The chemical problem at this site was how to meet a surface that is both acidic and oily. Carboxylates on loops and a strand lie beside helices bearing leucine and phenylalanine, and a binder has to make up for the water it strips from the first while fitting closely against the second. The target was a polymerase beta nucleotidyltransferase domain-containing protein from the Parcubacteria group.

Here is its sequence: MLNLTEEQKTRLKVVAEKYSLKFVVAHGSYATGKEHKGSDLDIAVLGIKEIPFHKQLELHGDLANIFGDNEIRELDLKELNKTDALFRYLVVRDGVLLCGNNADYEEFKAYARRDFELSKDLFDLEELLVKKQNKLLHRAYA

And here is the nanobody we started from: QVQLVESGGGLVQAEGSLRLSCLVSGDAFSGAIMGWYRQAPGKQREFVARISSTGYPLYADSVRGRFTISKDNSKKTLYLQMGSLQPEDTAVYYCRLRFYDEYWGQGTQVTVSS

Every structure was computed, and every verdict on binding came from those models rather than from measurement. Residues are numbered sequentially along each chain, without an antibody numbering scheme. Each mutant changed the nanobody and was compared with the parent sequence, meaning the best design up to that point.

We began in CDR2 with S52T, which likely lost to the parent sequence on predicted binding. Serine had only grazed the target's H60 and D76, and with threonine no reliable pose emerged. Perhaps the extra methyl group had no room, though there were no contacts to confirm that.

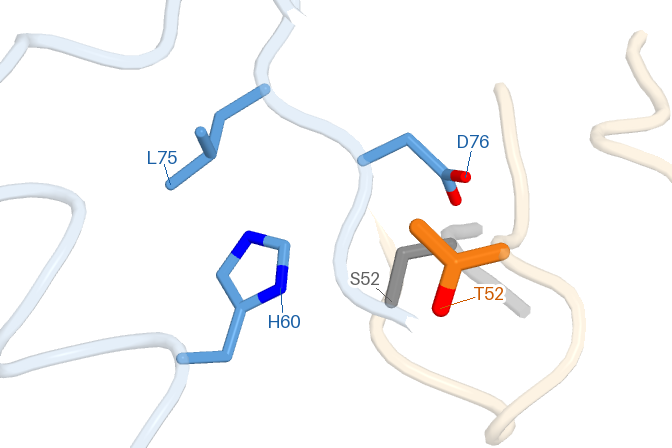
S52T near the target's H60, L75 and D76, with the old side chain gray, the new one orange and target residues blue. Here and below, any dashes link polar atoms that lie close in one sampled model; some don't hold up in repeat predictions, and the text doesn't count them.

The predicted effect of R50Y, also in CDR2, was that binding got weaker. Arginine had formed salt bridges with the target's D69 and E74 and a hydrogen bond to the backbone of L75. The mutant could not be placed with confidence, presumably because a neutral ring is a poor substitute for a cation among carboxylates.

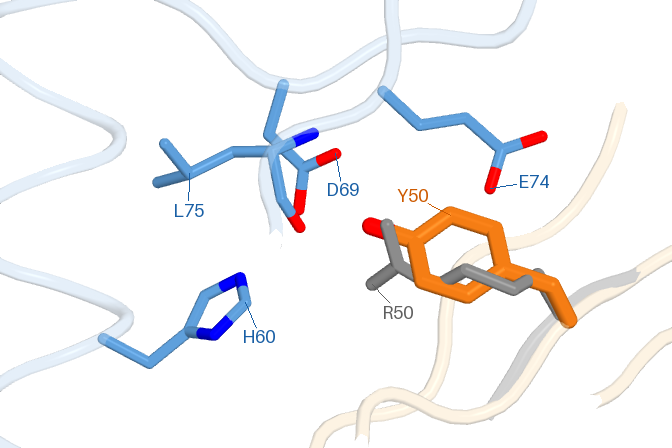
R50Y laid onto the earlier design's pose, with the target's H60, D69, E74 and L75.

For F99Y, in CDR3, the prediction was strongly favorable. Phenylalanine had hardly reached the target's K78 and D84, whereas tyrosine packed against K78 and F87 and hydrogen-bonded to D84. The hydroxyl probably anchored the ring where polar and oily surfaces meet. Elsewhere, the binder's S53 traded a hydrogen bond to the target's L77 backbone for one to K78, and the binder's Y56 picked up the target's L57. This became the parent sequence.

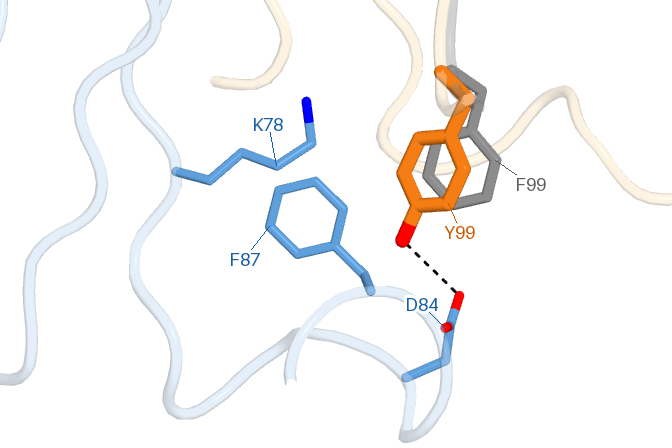
F99Y with the target's K78, D84 and F87.

The S52A mutant was expected to be better able to bind. Alanine, like serine, just brushed the target's H60, L75 and D76, but the binder's nearby T54 now packed against H60. A smaller side chain may have let CDR2 settle closer. We carried this forward alongside F99Y.

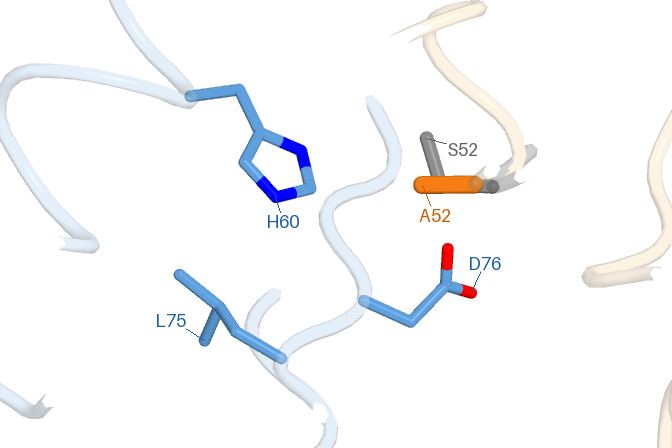
S52A with the target's H60, L75 and D76.

According to the prediction, L58V, in CDR2, bound worse than the parent sequence. Valine still lay against the target's D69 and N70. Some contacts appeared elsewhere, but hydrogen bonds were lost from the binder's Y37, R50 and Y99 to the target's E74, L75 backbone and D84, respectively. The shorter side chain may have shifted how the nanobody sat.

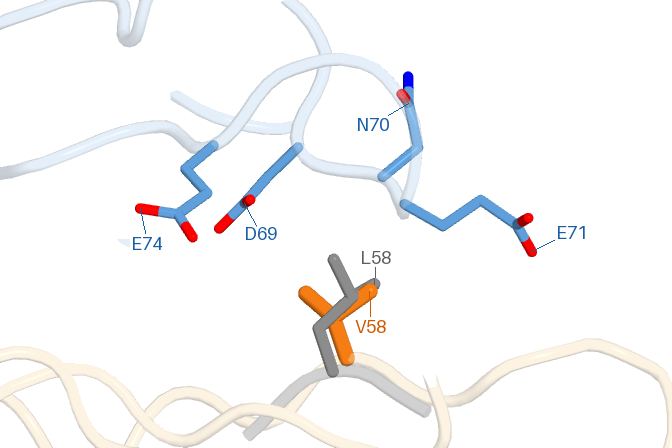
L58V with the target's D69, N70, E71 and E74.

Against the parent sequence, A52T likely lost by a wide margin. Threonine touched the same target residues as lightly as alanine had, but the binder's T54 lost its hydrogen bond to the target's H60 and its packing on H60 and L77. Alanine had now beaten serine, and threonine had trailed both, suggesting that bulk here kept the loop from seating.

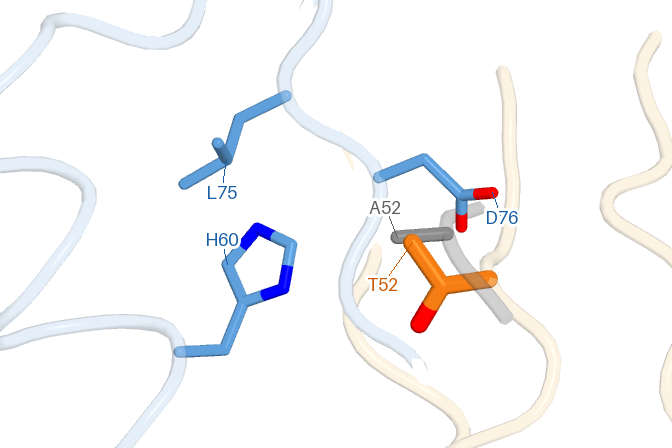
A52T with the target's H60, L75 and D76.

Y100I, in CDR3, was expected to make binding neither stronger nor weaker. In this comparison tyrosine rested on the target's L90, while isoleucine reached both L86 and L90, and the binder's R98 gained a salt bridge to the target's D76. An aliphatic group could apparently serve on this oily patch, but the parent sequence kept its tyrosine.

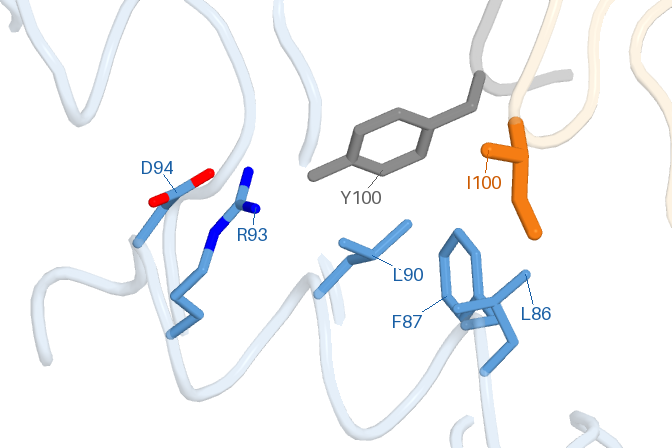
Y100I with the target's L86, F87, L90, R93 and D94.

P57I, in CDR2, came out as favorable in the models. Neither proline nor isoleucine held a steady contact with the target. The binder's framework residue D61 gained a backbone hydrogen bond to the target's E71, although that also brought like charges together. Removing proline may have relaxed the backbone, but the contacts did not establish a cause. The mutation joined F99Y and S52A in the parent sequence.

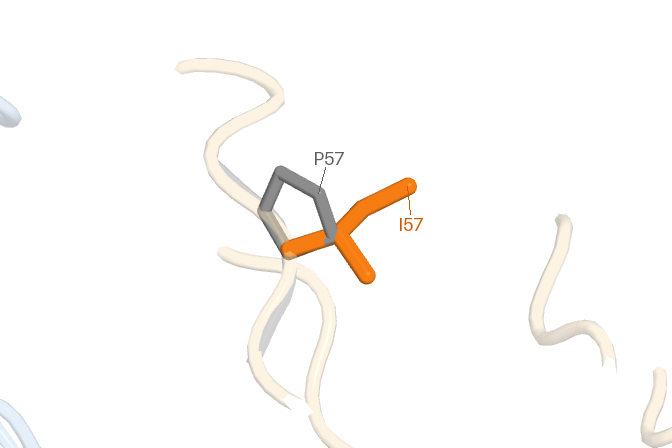
P57I, with no target residue close enough to be drawn.

I33V, in CDR1, was predicted to leave the nanobody less able to bind. Valine kept isoleucine's packing on the target's D76 and added E74. However, the binder's Y37 and F47 lost their hold on E74, and its R50 lost the hydrogen bond to the target's L75 backbone. Isoleucine's extra carbon may have helped keep these neighbors aligned.

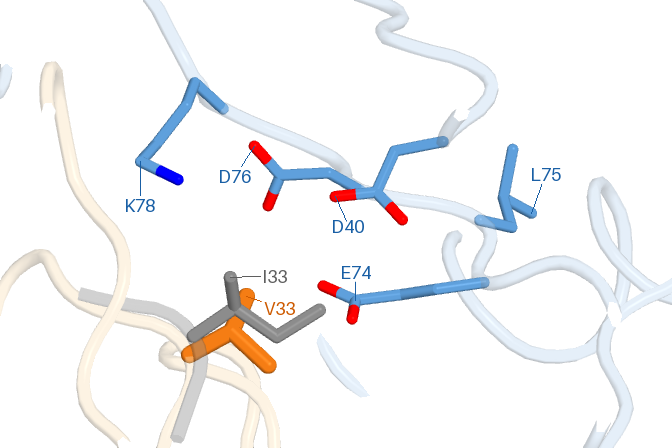
I33V with the target's D40, E74, L75, D76 and K78.

The Y100L mutant was predicted to bind worse than the parent sequence. Here tyrosine hydrogen-bonded to the target's D84 and packed on D84, L86 and F87, while leucine touched F87 and L90. The binder's F47, R50 and L58 also lost contacts. Since isoleucine had tied without a hydroxyl, albeit in an earlier parent, shape probably mattered too.

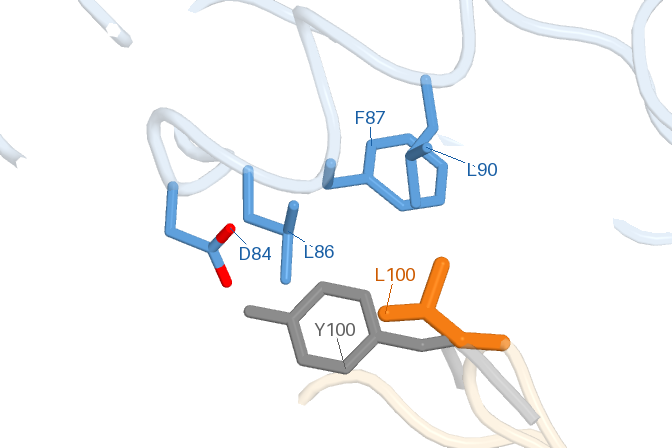
Y100L with the target's D84, L86, F87 and L90.

G31A, in CDR1, likely tied with the parent sequence. The hydrogen bond to the target's K78 came from the backbone, so alanine could make it just as glycine had. Glycine stayed.

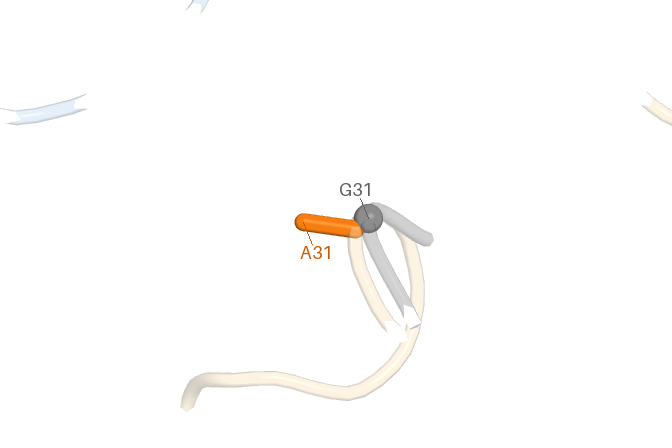
G31A, with no target residue near enough to be drawn.

The computed effect of A28I, also in CDR1, was to leave binding about where it was. Neither side chain had a lasting contact with the target, so the added bulk presumably had nothing to pack against. It was not carried forward.

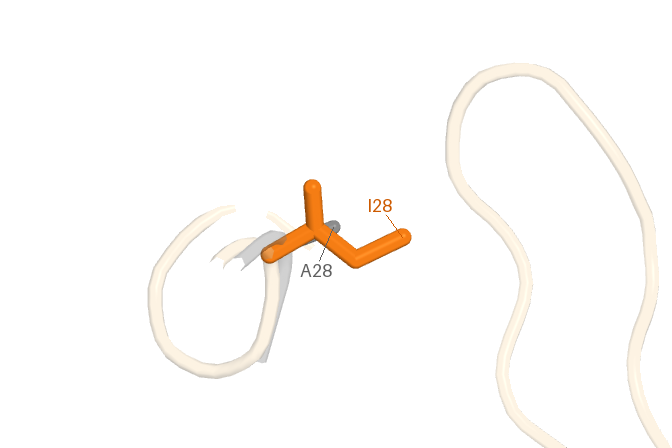
A28I, with no target residue within drawing range.

For R98I, in CDR3, the prediction was strongly unfavorable. Arginine had packed on the target's D40 and formed salt bridges with D40 and D42, while isoleucine scarcely reached D40. The binder's F47, R50 and D61 lost contacts as well. The acidic pair had probably been left without the long, charged partner that suited it.

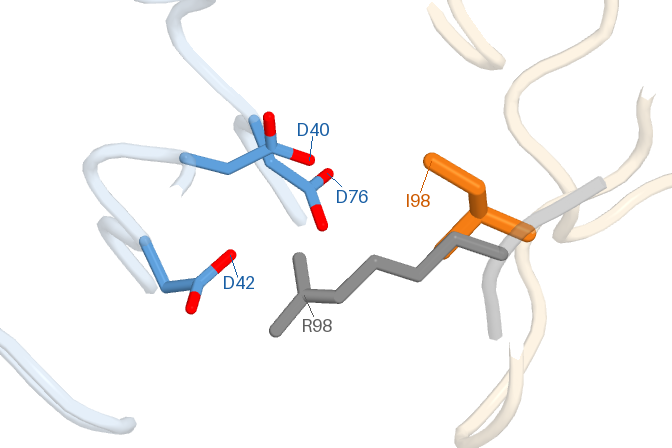
R98I with the target's D40, D42 and D76.

T54W, in CDR2, was expected to leave the nanobody far less able to bind. Threonine had nestled against the target's Q56, H60 and L77 and hydrogen-bonded to H60. Tryptophan gave no trustworthy pose, plausibly because an indole was too large for that niche.

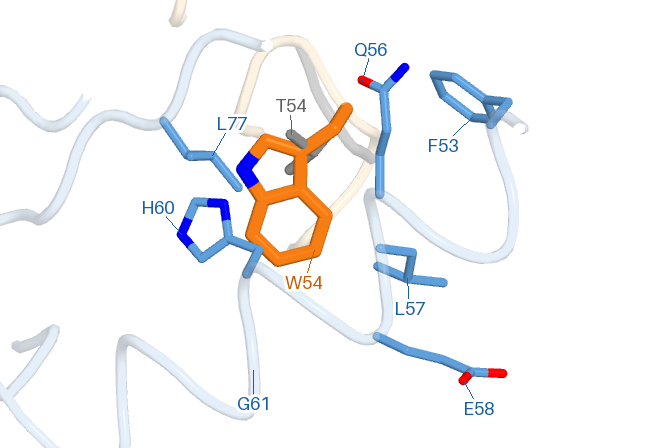
T54W laid onto the earlier design's pose, with target residues including Q56, H60 and L77.

According to the prediction, Y100F bound far worse than the parent sequence. Without the hydroxyl, the ring lost the target's D84 and L86 and lay on F87 and L90, much as leucine had. The binder's F47, R50 and L58 again lost contacts. Tyrosine and isoleucine had both been able to reach L86, which may have mattered, but the contacts did not explain why phenylalanine fell so far.

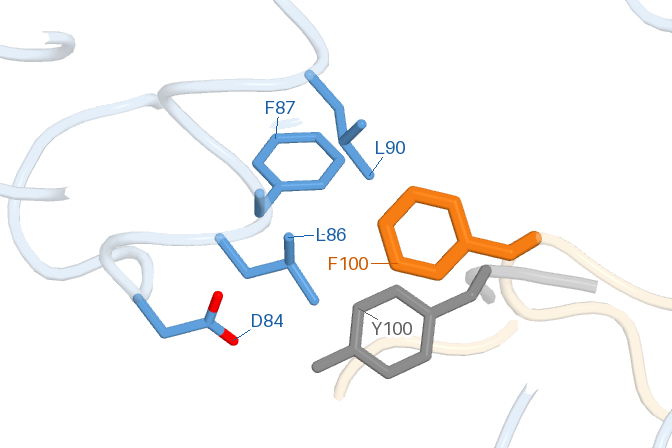
Y100F with the target's D84, L86, F87 and L90.

The best design overall therefore carried S52A, P57I and F99Y. It had a confidently modelled interface and was predicted to bind far better than the starting nanobody.

Its sequence was: QVQLVESGGGLVQAEGSLRLSCLVSGDAFSGAIMGWYRQAPGKQREFVARIASTGYILYADSVRGRFTISKDNSKKTLYLQMGSLQPEDTAVYYCRLRYYDEYWGQGTQVTVSS

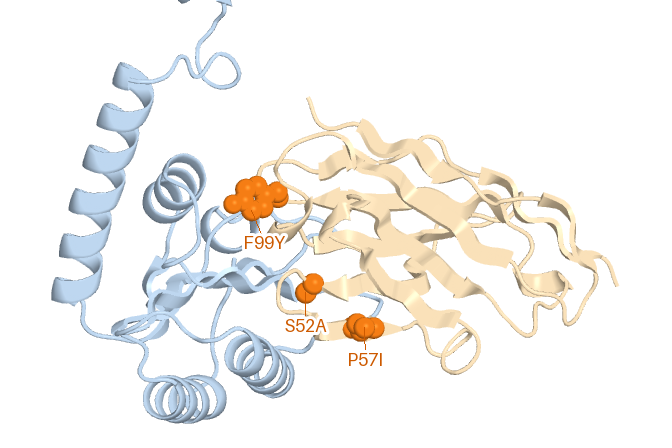
The whole final complex, with the target pale blue, the binder pale orange and the side chains that differ from the start as orange spheres.

So what did this target want? The predictions favored arginines facing its acids: the binder's R50 at D69 and E74, and R98 at D40 and D42. The binder's R96 also paired with D40 and E74, though it was never varied. Where the target's D84 meets its oily helix, they favored tyrosines at binder positions 99 and 100, offering rings for packing and hydroxyls for the carboxylate. Isoleucine was tolerated at 100.

Near the target's H60, the models preferred a tiny alanine at binder position 52 and a compact, hydrogen-bonding threonine at 54, with the untested Y56 lying along the helix. They also preferred isoleucine to proline at binder position 57, while added bulk at 28 or 31 bought nothing. What they advised against was replacing the arginine at 50 or 98 with an uncharged residue, crowding 52 or 54, shortening I33 or L58, and putting leucine or phenylalanine in place of the tyrosine at 100.